# Side-chain replacements in a nanobody against a molybdopterin converting factor

The target is the molybdopterin converting factor small subunit from Marinicella.

Target sequence: MKITIEFYGKLKAEFSEHPIEWQSDAVTVNDIYHQLCKQHQKQPNTQVIKPIINDSFCDWQQVVNDGDVIGFFPPASGG

Starting nanobody, numbered sequentially like the target: QVQLQESGGGLVQAGGSLRLSCAASGSISGIDALGWYRQAPGKQRELVAVILGRRIDYADSVKGRFTISRDNAKNTVYLQMDSLRPEDTAVYYCNAQTLGPDGPDYWGQGTQVTVSS

The two are predicted to dock like this:
């Protein structure tokens, strides 16, 4: 399947400032995120980062379909 | 460029309600995410609720009890806090994020919420 990946805020500098076209047989948002972390040599941080599918925040177990837009939002931490 | 001012905190008995307000002043057209965070003594600041465009999310510990909303005409974001518990005692901070890679975060000075048993 083919999807679009968007990183928000500081994750843009860690991963990509622009949307990524991602091709994968992965089933869930969690699977996609782990693939991206492996490619970019980053440790996963599912306890802090909030995943997004299309127009909604979602659970990490959200099933992904062809054409979906997957986003990753890093809430602000400590001031 | 952006200033945030919280209000509505105070002392309330467990089971009670409070409504926090955060008024934004300055140039807010570039703000993509608005949220409420809290910090209890000896703990790190944690996300309570966030609005990103039309998307809303809550910390698990407050789901069903707290409601975030905003009034774009007044440049104000609210946190309605119902069924308060002593564990909700914290300084509550308003936050605004510009979601670029180097975009600044803006923080209010915080408002104390104390829930007595």

All structures and binding changes here are computed, not measured.

## Step 1: Q to W at position 97

In the starting design, our first template, Q97 of CDR3 rests against target F73. The predicted effect of W on target engagement is a large reduction. No reliable pose emerges, so the cause is uncertain, but the bulky ring may not fit these surroundings.

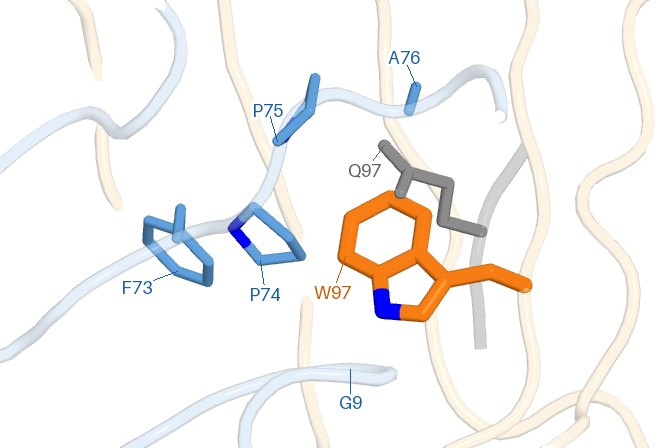
Q to W at position 97 near target F73, P74 and A76, with the old side chain gray, the new one orange and target residues blue. The close-ups each come from a single predicted structure, whose polar contacts are dashed; only those that persist from model to model count as bonds in the text.

## Step 2: L to A at position 52

L52 of CDR2 lies against the target's aromatic Y8, F57 and F73. Swapped into the template, A severely impairs predicted binding. The complex cannot be modelled with confidence, and a methyl group probably leaves this hydrophobic patch underfilled.

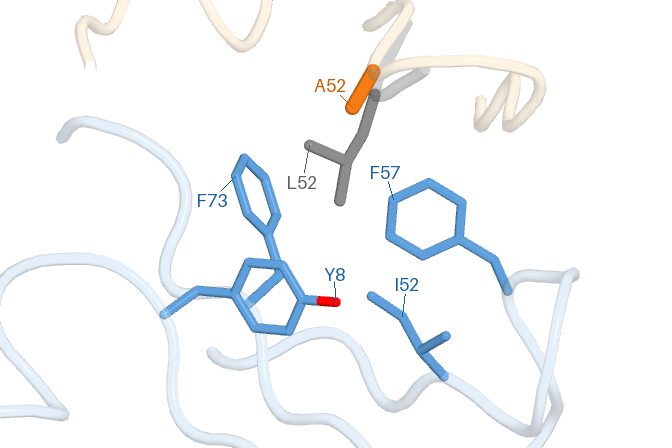
L to A at position 52, overlaid on the earlier pose, with target Y8, F57 and F73.

## Step 3: A to V at position 33, R to S at position 55

A33 of CDR1 touches target F73. R55 of CDR2 runs along target I52, D55, S56 and F57 and hydrogen-bonds to the backbone of target N54. Grafting both replacements onto the template loosens its predicted grip and leaves the pose uncertain. V could crowd the interface, or S could be too short.

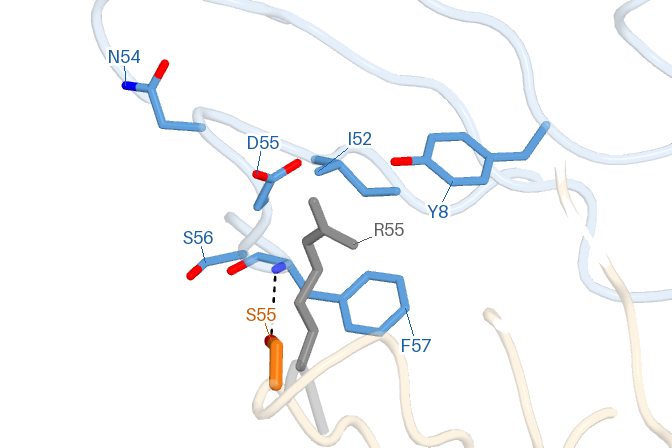
R to S at position 55, with target I52, N54, D55 and F57.

## Step 4: L to G at position 99, D to S at position 105

In CDR3, L99 touches target Y8 and forms a backbone hydrogen bond with target G9, while D105 grazes target A76. Here's the takeaway: predicted binding deteriorates sharply, with no dependable pose. G removes a hydrophobic side chain and may make the loop too flexible, though S could contribute too.

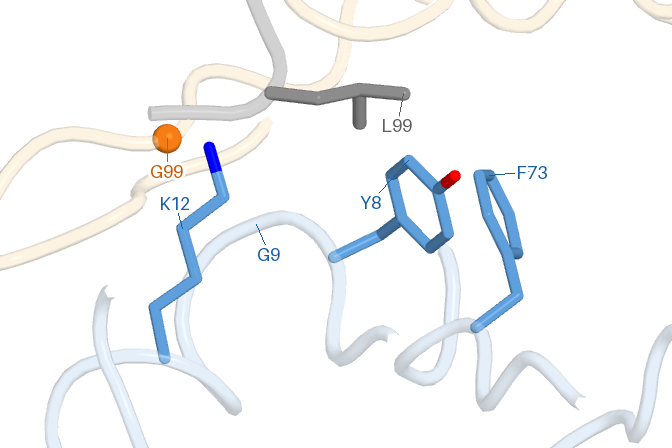
L to G at position 99, with target Y8, G9 and F73.

## Step 5: L to Q at position 52, Y to F at position 58

L52 meets target Y8, F57 and F73, while binder Y58 only brushes target K50. Predicted engagement falls far below the template's, and the pose is unresolved. A polar amide among aromatic rings is the likelier culprit, but the replacements are not separated.

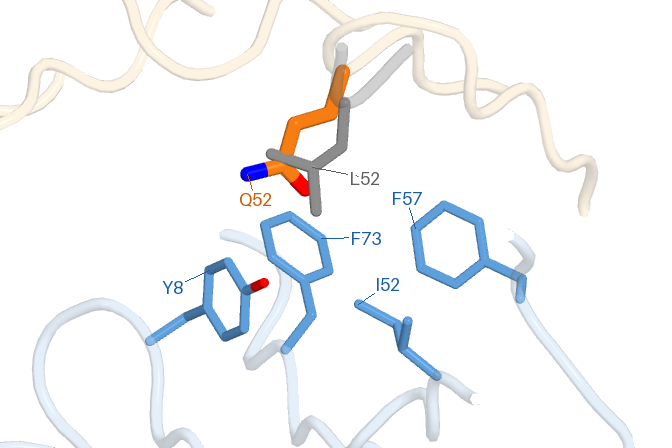
L to Q at position 52, overlaid on the earlier pose, with target Y8, F57 and F73.

## Step 6: R to N at position 55

R55 spans target I52, D55, S56 and F57 and bonds to the target's N54 backbone. Swapped in alone, N greatly impairs predicted binding, leaving no trustworthy pose. Short and neutral, it probably lacks both the reach and the positive charge that suit the acidic target D55.

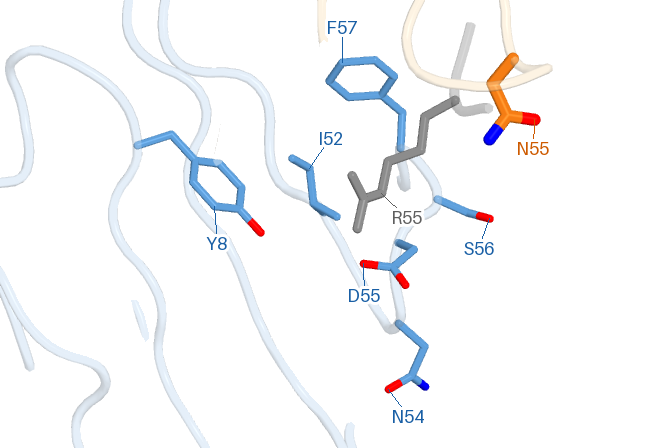
R to N at position 55, with target I52, N54, D55 and F57.

## Step 7: L to F at position 52

L52 sits against target Y8, F57 and F73. Grafting F onto the template improves its predicted grip, and this variant becomes the template.

F52 keeps those partners and adds target I52, suggesting that a ring fills the hydrophobic patch better. Elsewhere, binder L99 gains contact with target G9 and P74, and framework W107 with target G79.

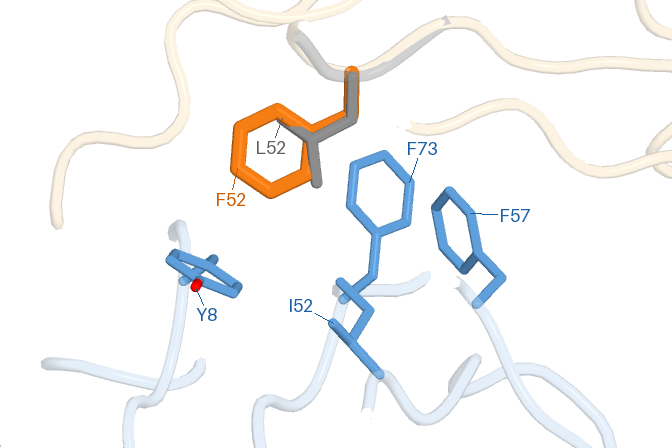
L to F at position 52, with target Y8, I52, F57 and F73.

## Step 8: F to D at position 52, G to W at position 100

F52 covers target Y8, I52, F57 and F73, while G100 of CDR3 skims target G9 and K10. The takeaway is that predicted binding deteriorates drastically, with no credible pose. Burying a charge in the hydrophobic patch is probably costly, and W may also strain the loop.

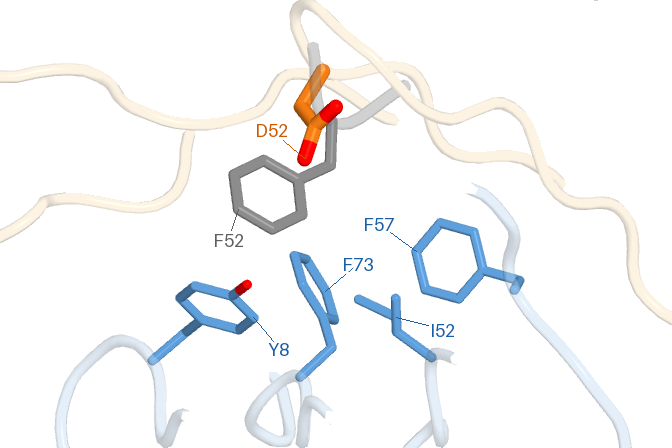
F to D at position 52, overlaid on the earlier pose, with target Y8, I52, F57 and F73.

## Step 9: R to Q at position 55

In this template, R55 touches target I52, D55 and F57. With Q, predicted engagement is greatly reduced and the binder cannot be placed reliably. Q is longer than N but also neutral, hinting that charge matters here.

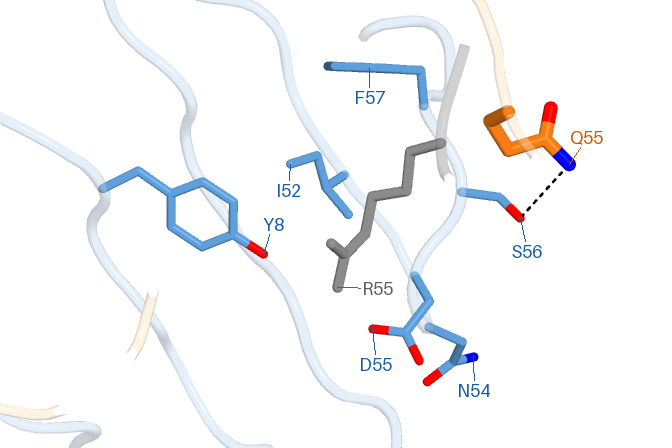
R to Q at position 55, with target I52, D55 and F57.

## Step 10: P to R at position 101, D to L at position 105

P101 of CDR3 leans on target K12, and D105 now hydrogen-bonds to target S77, including its backbone. Swapped into the template, the pair badly impairs predicted binding, and no clear pose results. R may repel that lysine, while the L side chain cannot form hydrogen bonds. Either could be responsible.

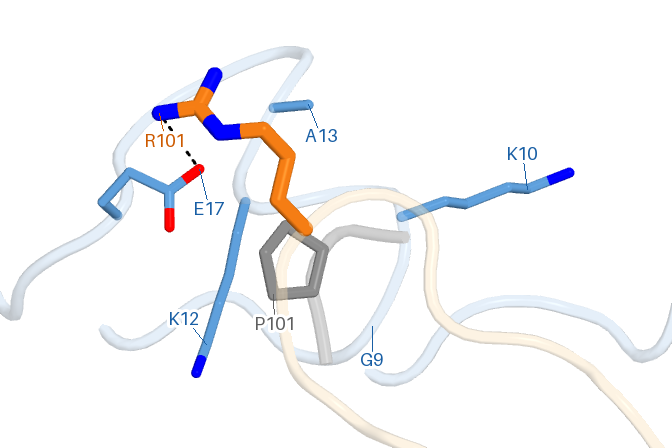
P to R at position 101, with target K10, K12 and E17.

## Step 11: D to A at position 57

D57 of CDR2 forms a salt bridge with target K50 and touches target F57. Grafting A onto the template loosens its predicted grip.

The pose shifts, with A57 meeting target I52 and F57 and binder D32 gaining a salt bridge to target K12. However, binder F52 loses target F57, and binder R55 loses target I52. A is probably too small to hold CDR2 in place.

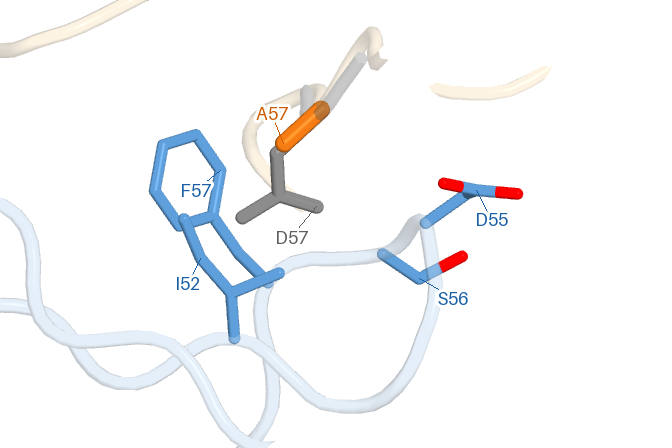
D to A at position 57, with the old binder overlaid on the new pose, beside target I52 and F57.

## Step 12: D to W at position 57

The template still has D57, paired with target K50 and touching target F57. Here's the takeaway for W: predicted binding improves, and the replacement is carried forward.

W57 lies against both target residues, so the salt bridge is dispensable. Its broad ring plausibly compensates by covering the lysine chain and the phenyl ring. Binder L99 gains target Y8, while framework L47 and W107 lose target K50 and G79, respectively.

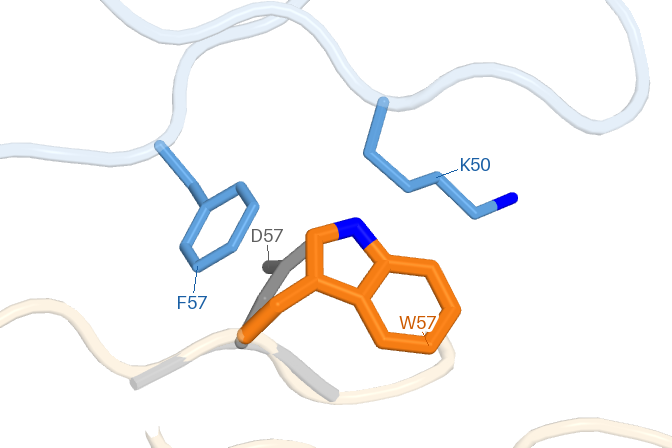
D to W at position 57, with target K50 and F57.

## Step 13: V to W at position 50

V50 of CDR2 nestles against target F57 and F73. The predicted effect of W on engagement is a steep drop, with no settled pose. This spot likely has too little room for it.

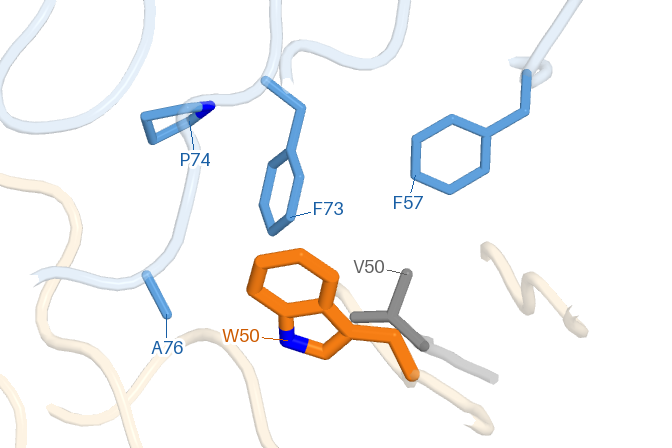
V to W at position 50, with target F57, F73, P74 and A76.

## Step 14: F to L at position 52, D to A at position 105

F52 contacts target Y8, I52, F57 and F73, while D105 touches target A76 and hydrogen-bonds to target S77. Swapped into the template, these replacements strongly impair predicted binding.

L52 no longer reaches target I52, A105 gives up the hydrogen bonds, and binder Q97 loses target F73. Both replacements probably contribute, though their shares are unknown.

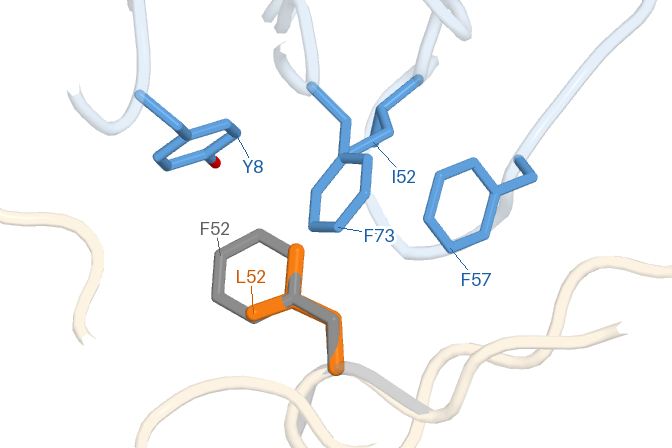
F to L at position 52, with target Y8, I52, F57 and F73.

## Step 15: Q to W at position 97, G to T at position 100

Q97 touches target F73, and G100 passes lightly over target G9, K10 and K12. Grafting both replacements onto the template improves its predicted grip, and both are kept.

W97 meets target F73 and A76 and hydrogen-bonds to the target's P74 backbone, while T100 remains peripheral. Framework Y37 gains a hydrogen bond to the backbone of target A76. W97 alone fares poorly in step 1, so its effect appears to depend on context: binder F52, W57 or T100 may help accommodate it.

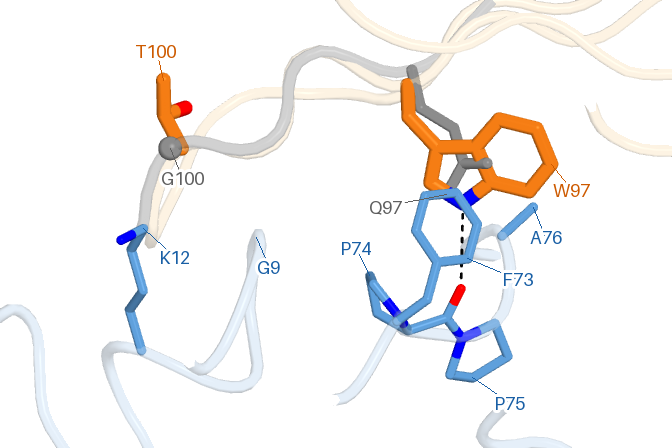
Q to W at position 97 and G to T at position 100, with target G9, F73, P74 and A76.

## Step 16: F to Y at position 52

F52 sits among target Y8, I52, F57 and F73. The takeaway for Y is that predicted binding deteriorates. Y52 loses target F57 but keeps the rest, so the added hydroxyl may fit poorly in this nonpolar site.

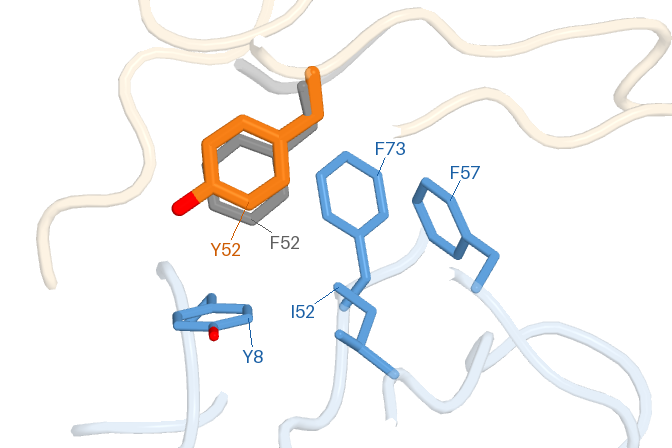
F to Y at position 52, with target Y8, I52, F57 and F73.

## Step 17: R to K at position 55, T to I at position 98

R55 touches target I52, D55 and F57, while T98 of CDR3 has no lasting target contact. Predicted engagement improves relative to the template, and both replacements stay.

K55 retains the same partners and a positive charge, and I98 still makes no consistent contact. Binder L47 regains target K50, and binder D105 regains target A76. These modest changes do not show which replacement helps.

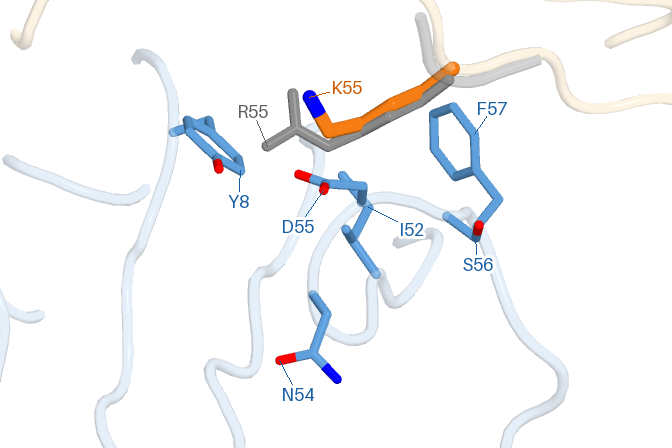
R to K at position 55, with target I52, D55 and F57.

## What this target wants from a binder

The best design is the step 17 variant, carrying F52, K55, W57, W97, I98 and T100. It has a confidently modelled interface and is predicted to bind far better than the start.

Final sequence: QVQLQESGGGLVQAGGSLRLSCAASGSISGIDALGWYRQAPGKQRELVAVIFGRKIWYADSVKGRFTISRDNAKNTVYLQMDSLRPEDTAVYYCNAWILTPDGPDYWGQGTQVTVSS

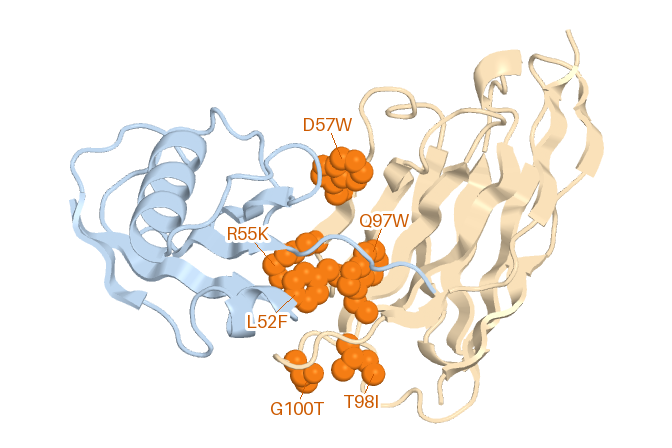
The final complex, with the target pale blue, the binder pale orange and side chains that differ from the start as orange spheres.

The predictions favor hydrophobic coverage of target Y8, I52, F57 and F73. Binder position 52 does best with F, while smaller, polar or charged alternatives accompany losses. W suits binder position 57, against target K50 and F57. Binder position 55 appears to need a long, positive side chain near target D55. Compact binder A33 and V50 sit against target F73, and W at position 50 is best avoided.

In CDR3, the predictions favor W97 against target F73 to A76, but only as tested alongside binder F52, W57 and T100. They also support keeping binder L99 at target Y8 and G9, P101 at target K12, and D105 hydrogen-bonded to target S77, although these are only ever replaced in pairs with another edit. Framework Y37 and W107 complete the interface along the target's C-terminal tail.